Client: What is the target, and where does the antibody sit on it?

Consultant: It is a bacterial protein containing an antitoxin Xre/MbcA/ParS-like toxin-binding domain. The site is mostly helical, mixing charged, polar and hydrophobic side chains. All structures and binding changes here come from a computational model judging predicted interfaces, not from measurement.

Client: These are my starting sequences.

Target: MPGAVADRLDSIKQHAGIRGREIAQLLDTTPQTVSRWQQGHVDPQPSKLQNLLTLEWLTDQLAEFFPPDQARLWLFAPHRLLGGDTPAARIQQGKHQDVLALIDQLRDGAFV

Antibody Fv: VH: EVQLVESGAEVKKPGSSVKVSCKASGGNFSKAVISWVRQAPGQGLEWMGRIEAGDGTTRYAQKFQGRVTITADESTSTAYMELSSLRSEDTAVYYCARSISPYKPATLAYWGQGTTVTVSS VL: QSALTQPASVSGSLGQSVTISCTGTSSLIGAYNPVSWYQQHPGKAPNLMIYDSIRQPGVSNRFSGSKSGNTASLTISGLQAEDEADYYCSSSDSSNNPVFGGGTKLTVL

In silico complex, binder last:
Amino acid sequence: MPGAVADRLDSIKQHAGIRGREIAQLLDTTPQTVSRWQQGHVDPQPSKLQNLLTLEWLTDQLAEFFPPDQARLWLFAPHRLLGGDTPAARIQQGKHQDVLALIDQLRDGAFV
Amino acid sequence: EVQLVESGAEVKKPGSSVKVSCKASGGNFSKAVISWVRQAPGQGLEWMGRIEAGDGTTRYAQKFQGRVTITADESTSTAYMELSSLRSEDTAVYYCARSISPYKPATLAYWGQGTTVTVSS
Amino acid sequence: QSALTQPASVSGSLGQSVTISCTGTSSLIGAYNPVSWYQQHPGKAPNLMIYDSIRQPGVSNRFSGSKSGNTASLTISGLQAEDEADYYCSSSDSSNNPVFGGGTKLTVL
Repeated sequence: MPGAVADRLDSIKQHAGIRGREIAQLLDTTPQTVSRWQQGHVDPQPSKLQNLLTLEWLTDQLAEFFPPDQARLWLFAPHRLLGGDTPAARIQQGKHQDVLALIDQLRDGAFV
Repeated sequence: EVQLVESGAEVKKPGSSVKVSCKASGGNFSKAVISWVRQAPGQGLEWMGRIEAGDGTTRYAQKFQGRVTITADESTSTAYMELSSLRSEDTAVYYCARSISPYKPATLAYWGQGTTVTVSS
Repeated sequence: QSALTQPASVSGSLGQSVTISCTGTSSLIGAYNPVSWYQQHPGKAPNLMIYDSIRQPGVSNRFSGSKSGNTASLTISGLQAEDEADYYCSSSDSSNNPVFGGGTKLTVL
């Protein structure tokens, strides 16, 4: 399936309004590496692929509540329920469950 | 939180139809994707079809094509599944389920309590 | 017959770990096609526990999902009596329709 990673990267960019540079930041890699994934020149290592799929999972859910530009702002803004960390910082730390909990509260109508 | 509440149990004769309702609360119903999944006694889960509540787009499993009709009413936040030409093998619990997101329609995050439909002569 | 193959039953003793397998084609379970796990207690609706390796909010970290080749695995550590249930794997086909495994009954001894 050539392009399967590229399709996932495109989905993330579309739903969260972020670019290769921000994806690289979120996945703790370089923009050059993300570009190589996008072009199909190299496949992600298994741990990076797992994080990429997790990021897609998060951004798909976030798109229910925000258009892309607002989703981007949400990801990179400090949140009280994260002790002042950003969702992006938690994703970089591998704490995706904390970000899922925030998204779950959006479904309950909570302000975050 | 997202909650789905289904209509009560039904007893039907062969050849008739059943219509099950699924009232949603929480979340944004216009962005909801609602599937119907049935489970015959002692059996596994069988996906029947889904609807995108906001625009009415449906998709049906091939096995049920022509017998199942899924609809949604945004004003009441309610989805419906109608199964026609009932047979005894349609005896099952019928669940509605909401997908985690419209972009992952096959991943069913929120489930109704199930509606038992018994088809007997 | 399901396109996703699960053992019909598994058992384990309180406090031990068990693993439930789910095998399919590369188009159903390969590295790029996430697998979900559902738990169903008798008389209750299924409950989404895990998407690939990510637990839903409120799900104990005793539950973990993994994949290797065309096999996904649900591992439950520290077995408790309440873990006794049916477990279903699921993935999406090429039309984004759910495909369910046949289910596995977990018995806690």

Consultant: Numbering runs sequentially along each chain. Binder residues carry VH or VL; unmarked ones are the target's. Each round is compared with the best design so far, the reference.

Client: VH I100 touches W57 and Q61 and hydrogen-bonds to R107 through its backbone; framework residue VL Y51 also touches W57. Would you expect VH I100L + VL Y51I to help engagement?

Consultant: No, predicted engagement seems unaffected, so the reference stays. Both replacements keep those contacts, suggesting that other hydrophobic side chains can serve against W57.

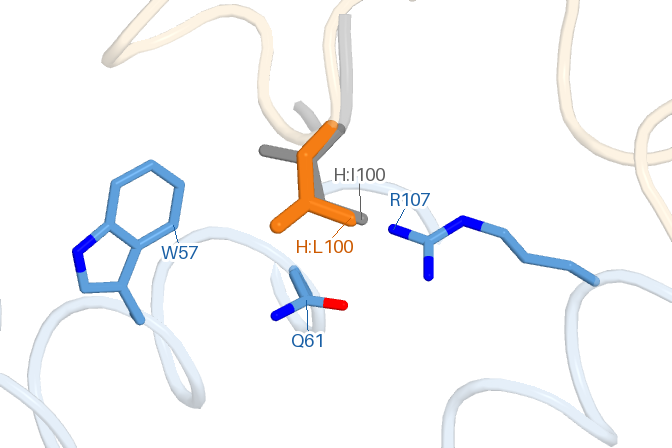
VH I100L beside W57, Q61 and R107, with the old side chain gray, the new orange and target residues blue. Each close-up shows one of several predicted models, with close polar atoms joined by dashes; a bond that most other predictions lack is treated as absent in the text.

Client: VH N28 grazes E64, and VL P34 rests on L53. Does VH N28K + VL P34W outperform the reference?

Consultant: No, it is predicted to underperform. The lysine hardly reaches E64, while the tryptophan adds Q50. VH K31 loses its hydrogen bond to E64's backbone, so the loops may be shifting unfavorably, through either replacement.

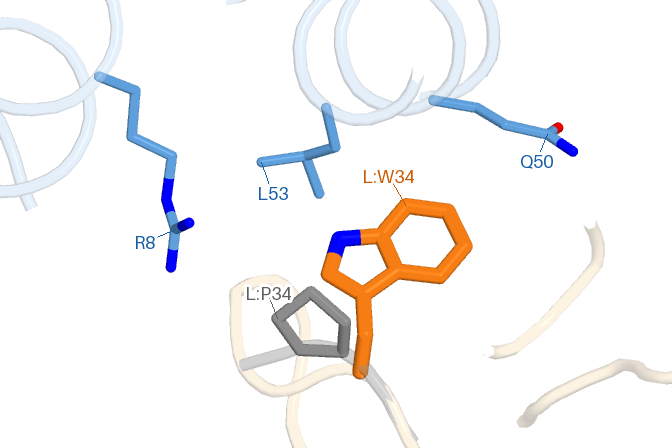
VL P34W with R8, Q50 and L53.

Client: In CDR-H3, VH Y103 lies against H15, D60 and A63. VH K104, near R8, touches W57 and salt-bridges E56 and D60. Is binding better after VH Y103T + VH K104R, or not?

Consultant: Not better; it is predicted to be far worse. Threonine hydrogen-bonds to D60 but loses the ring's packing, and arginine bridges only E56. Both losses plausibly matter.

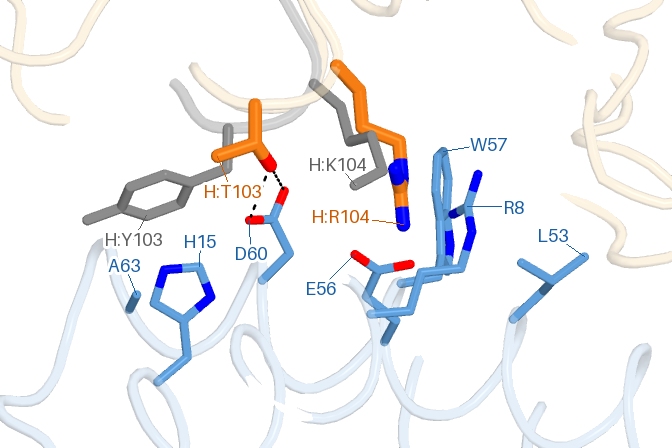
VH Y103T + VH K104R around H15, E56, W57 and D60.

Client: Characterise the outcome of VL Y51V alone, where the tyrosine meets W57.

Consultant: Essentially unchanged binding in the model. Valine still reaches W57, so the aromatic ring appears dispensable.

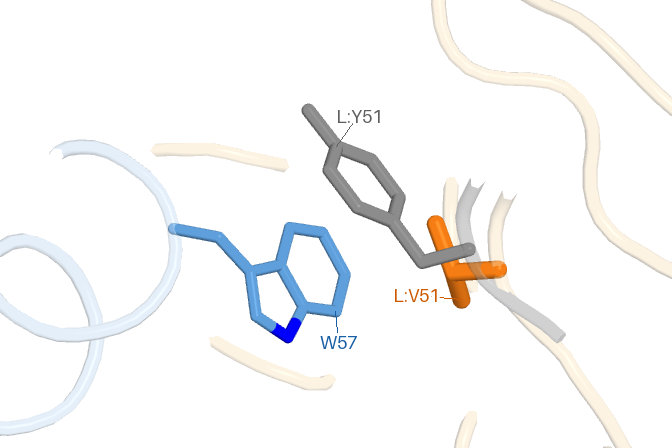
VL Y51V next to W57.

Client: VH Y103 covers H15, D60 and A63, and VH Y110 leans on R107. How does predicted affinity change with VH Y103Q + VH Y110Q?

Consultant: Predicted affinity falls sharply. VH Q103 retains only H15, VH Q110 makes no lasting contact, and VH I100 loses its bond to R107. Flexible, polar glutamines probably cannot replace the broad ring surfaces.

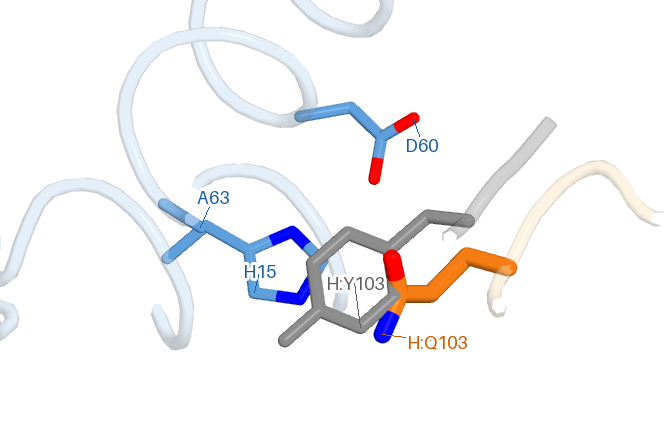
VH Y103Q with H15, D60 and A63.

Client: In CDR-L1, VL Y32 touches A4, V5 and L49, with a backbone hydrogen bond to R8; VH Y110 meets R107. Good or bad for binding: VH Y110W + VL Y32M?

Consultant: Good, by prediction, and this becomes the reference. Tryptophan stays on R107, while methionine keeps the old contacts and adds packing against M1, R8 and L53. Its flexible chain may fit this largely hydrophobic patch better, though either replacement could supply the gain.

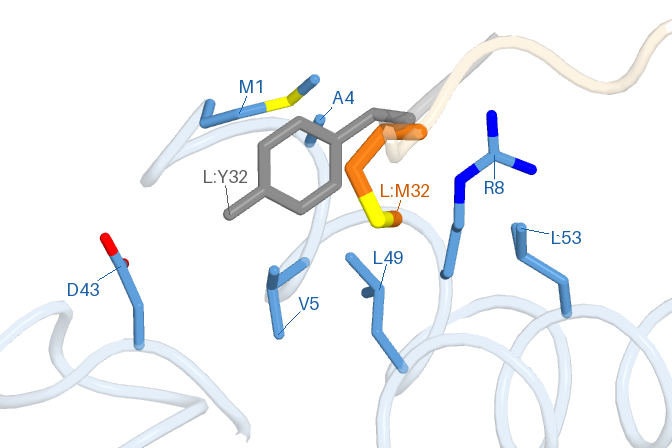
VL Y32M among M1, A4, V5, R8, L49 and L53.

Client: VH R98 salt-bridges E64, and VL I54 in CDR-L2 touches T54. Would you expect VH R98N + VL I54L to help?

Consultant: No, modelled engagement is about the same, so neither is kept. The salt bridge disappears, while leucine adds W57 and L100. Either the bridge matters little or the extra packing offsets its loss.

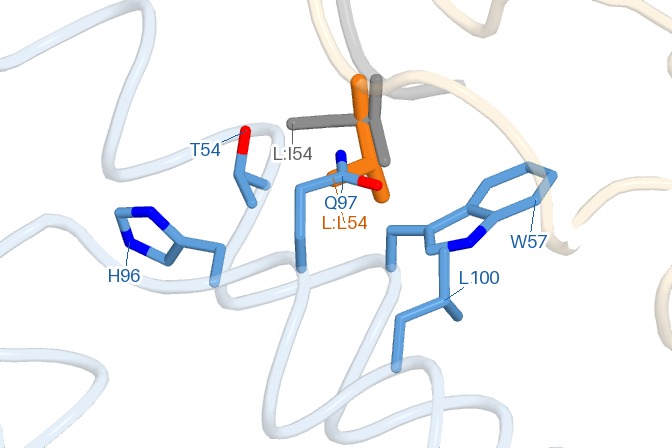
VL I54L near T54, W57 and L100.

Client: VH K104 pairs with E56 and D60 and, like VL Y51, contacts W57. Does VH K104V + VL Y51W outperform the reference?

Consultant: No, it is predicted to underperform badly, and the antibody cannot be placed reliably. Valine cannot pair with the acids, and tryptophan might crowd W57, but these are chemical inferences only.

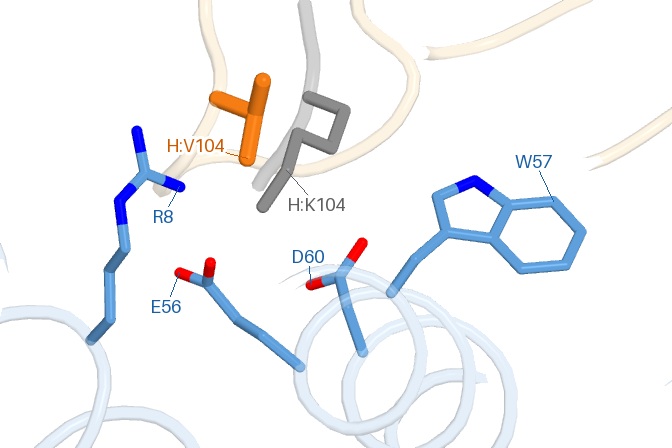
VH K104V with R8, E56, W57 and D60.

Client: VH R98 pairs with E64, and VH Y103 now touches H15 and D60. Is binding better after VH R98N + VH Y103K?

Consultant: No, computed binding is worse. The E64 bridge goes, and lysine touches only H15, without pairing with D60. Since VH R98N was tolerated earlier, albeit with another partner, losing the tyrosine is the likelier cause.

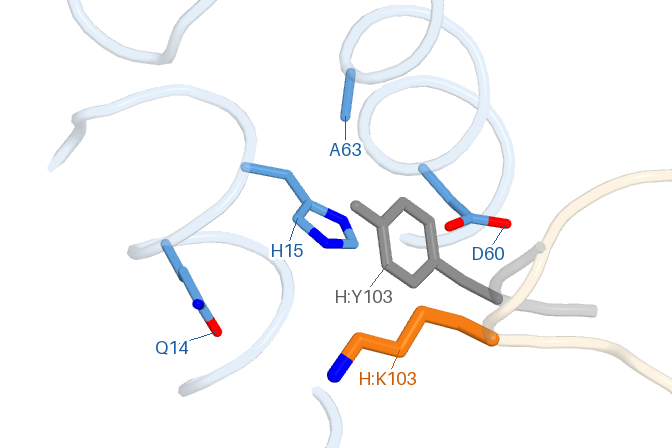
VH Y103K near H15, D60 and A63.

Client: Characterise VH R98S + VH T107L, which replaces the arginine bridging E64 and a CDR-H3 threonine against W57.

Consultant: Severely impaired binding is predicted. Serine loses E64, while leucine still touches W57. The larger side chain may fit poorly there, or the missing bridge may go uncompensated; the contacts don't settle it.

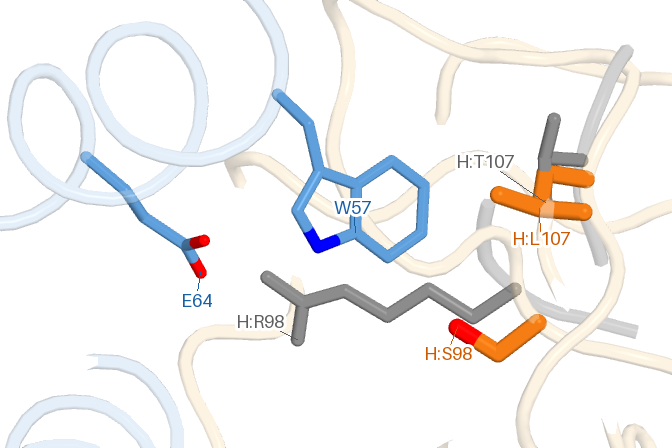
VH R98S + VH T107L with W57 and E64.

Client: VH A106 has no consistent target contact, and VL S53 hydrogen-bonds to Q50. Describe the change in predicted affinity from VH A106G + VL S53T.

Consultant: Predicted affinity holds steady, and the reference stands. Glycine also makes no regular contact, and threonine trades the hydrogen bond for packing against Q50, perhaps an even exchange.

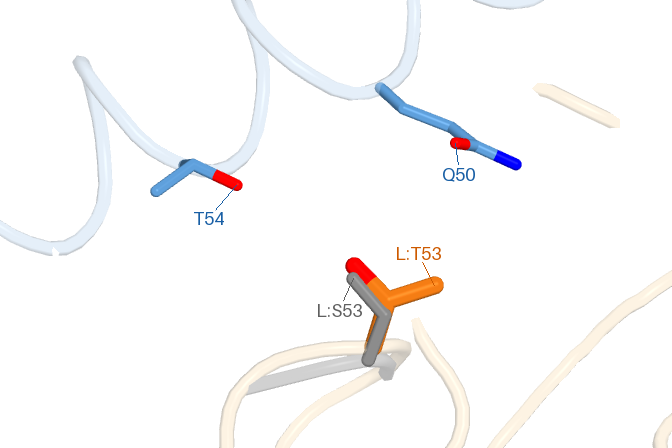
VL S53T beside Q50 and T54.

Client: VH K104 bridges E56 and D60, and VL R55 bonds to Q97 through its backbone. Good or bad: VH K104Y + VL R55Q?

Consultant: Very bad, the model predicts, with no trustworthy bound arrangement to inspect. Both replacements remove a positive charge. I suspect the lysine, because its salt bridges need that charge, whereas a backbone bond does not.

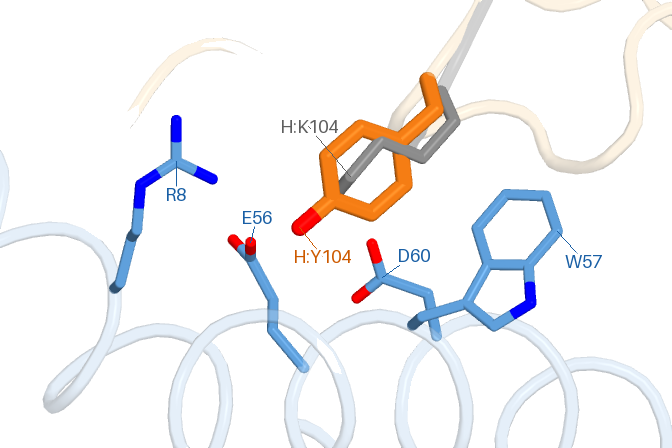
VH K104Y laid onto the reference's pose, with R8, E56, W57 and D60.

Client: VH N28 in CDR-H1 only brushes E64, and VH P102 has no stable target contact. Would you expect VH N28I + VH P102S to help?

Consultant: Yes, it is predicted to help, and becomes the reference. Isoleucine settles against F65, a plausible hydrophobic gain. Serine makes no lasting contact but could alter CDR-H3's shape, so the credit belongs to the pair.

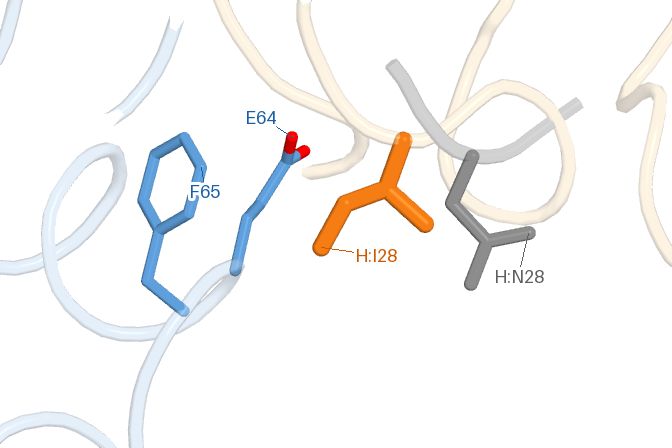
VH N28I beside E64 and F65.

Client: VH Y103 meets H15 and D60, while VL M32 spans M1, A4, V5, R8 and L49. Does VH Y103T + VL M32Y outperform this reference?

Consultant: No, it underperforms in the prediction. Threonine touches H15 and hydrogen-bonds to D60, and the restored tyrosine gives up packing against M1 and R8. Reduced coverage at either position could explain it.

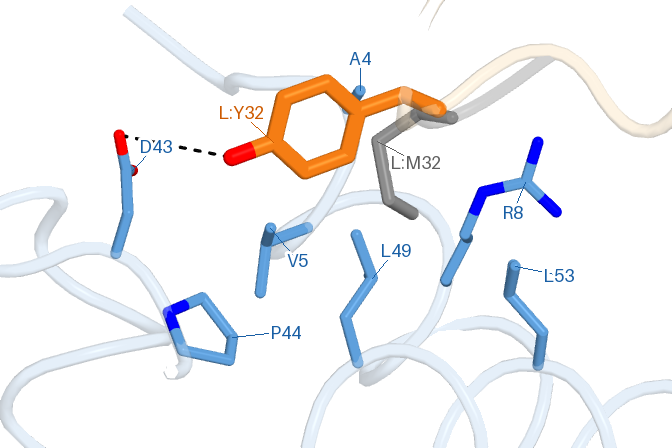
VL M32Y among A4, V5, R8 and L49.

Client: VL Y51 still rests against W57. Is binding better after VL Y51T, or not?

Consultant: Better, yes, as modelled, so it becomes the reference. Threonine keeps W57, and VL P57 regains contact with D104. Smaller size alone is an unlikely reason, since valine was neutral, as was the pair containing isoleucine. The hydroxyl or the intervening replacements may matter; the contacts leave this open.

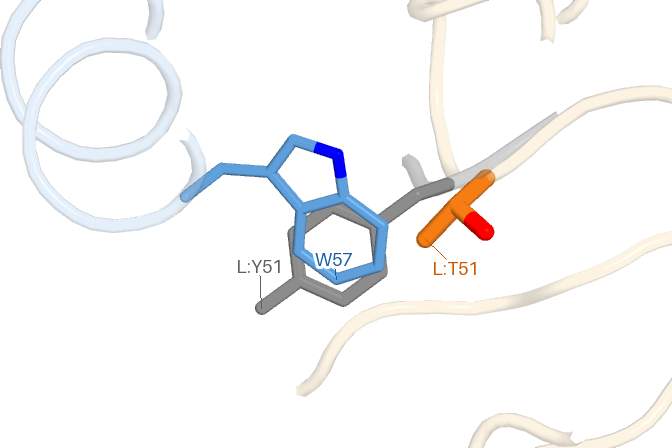
VL Y51T next to W57.

Client: Which design is best overall?

Consultant: The one carrying VH N28I + VH P102S + VH Y110W + VL Y32M + VL Y51T. It is predicted to bind far better than the start, with a confidently modelled interface.

Its sequence: VH: EVQLVESGAEVKKPGSSVKVSCKASGGIFSKAVISWVRQAPGQGLEWMGRIEAGDGTTRYAQKFQGRVTITADESTSTAYMELSSLRSEDTAVYYCARSISSYKPATLAWWGQGTTVTVSS VL: QSALTQPASVSGSLGQSVTISCTGTSSLIGAMNPVSWYQQHPGKAPNLMITDSIRQPGVSNRFSGSKSGNTASLTISGLQAEDEADYYCSSSDSSNNPVFGGGTKLTVL

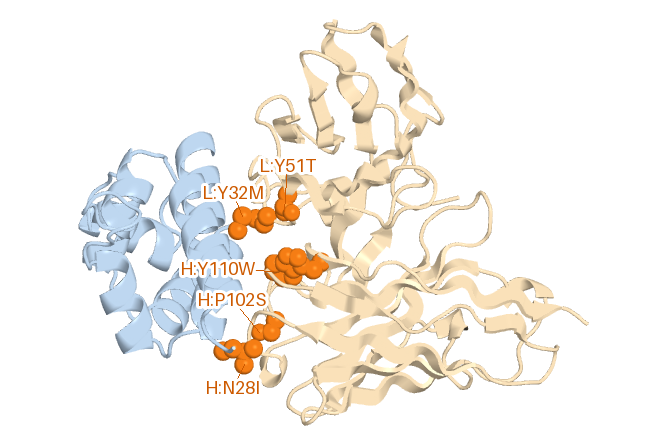
The whole final complex, target pale blue and binder pale orange, with side chains that differ from the start as orange spheres.

Client: So what does this target want from a binder?

Consultant: The predictions favor a CDR-H3 with lysine at VH 104 between E56 and D60, and tyrosine at VH 103 against H15 and D60. Around W57, they favor VH I100, VH T107, VL I54 and threonine at VL 51, the only gain isolated to one replacement.

Paired replacements support flexible, hydrophobic methionine at VL 32, isoleucine at VH 28 against F65, alongside VH S102, and an aromatic ring at VH 110 over R107. VH R98's bridge to E64 looks worth keeping, though not essential.

They argue against replacing VH Y103 or VH K104: every such variant fares worse, although each carries two replacements. More tentatively, avoid tryptophan at VL 34 or VL 51, and leucine at VH 107.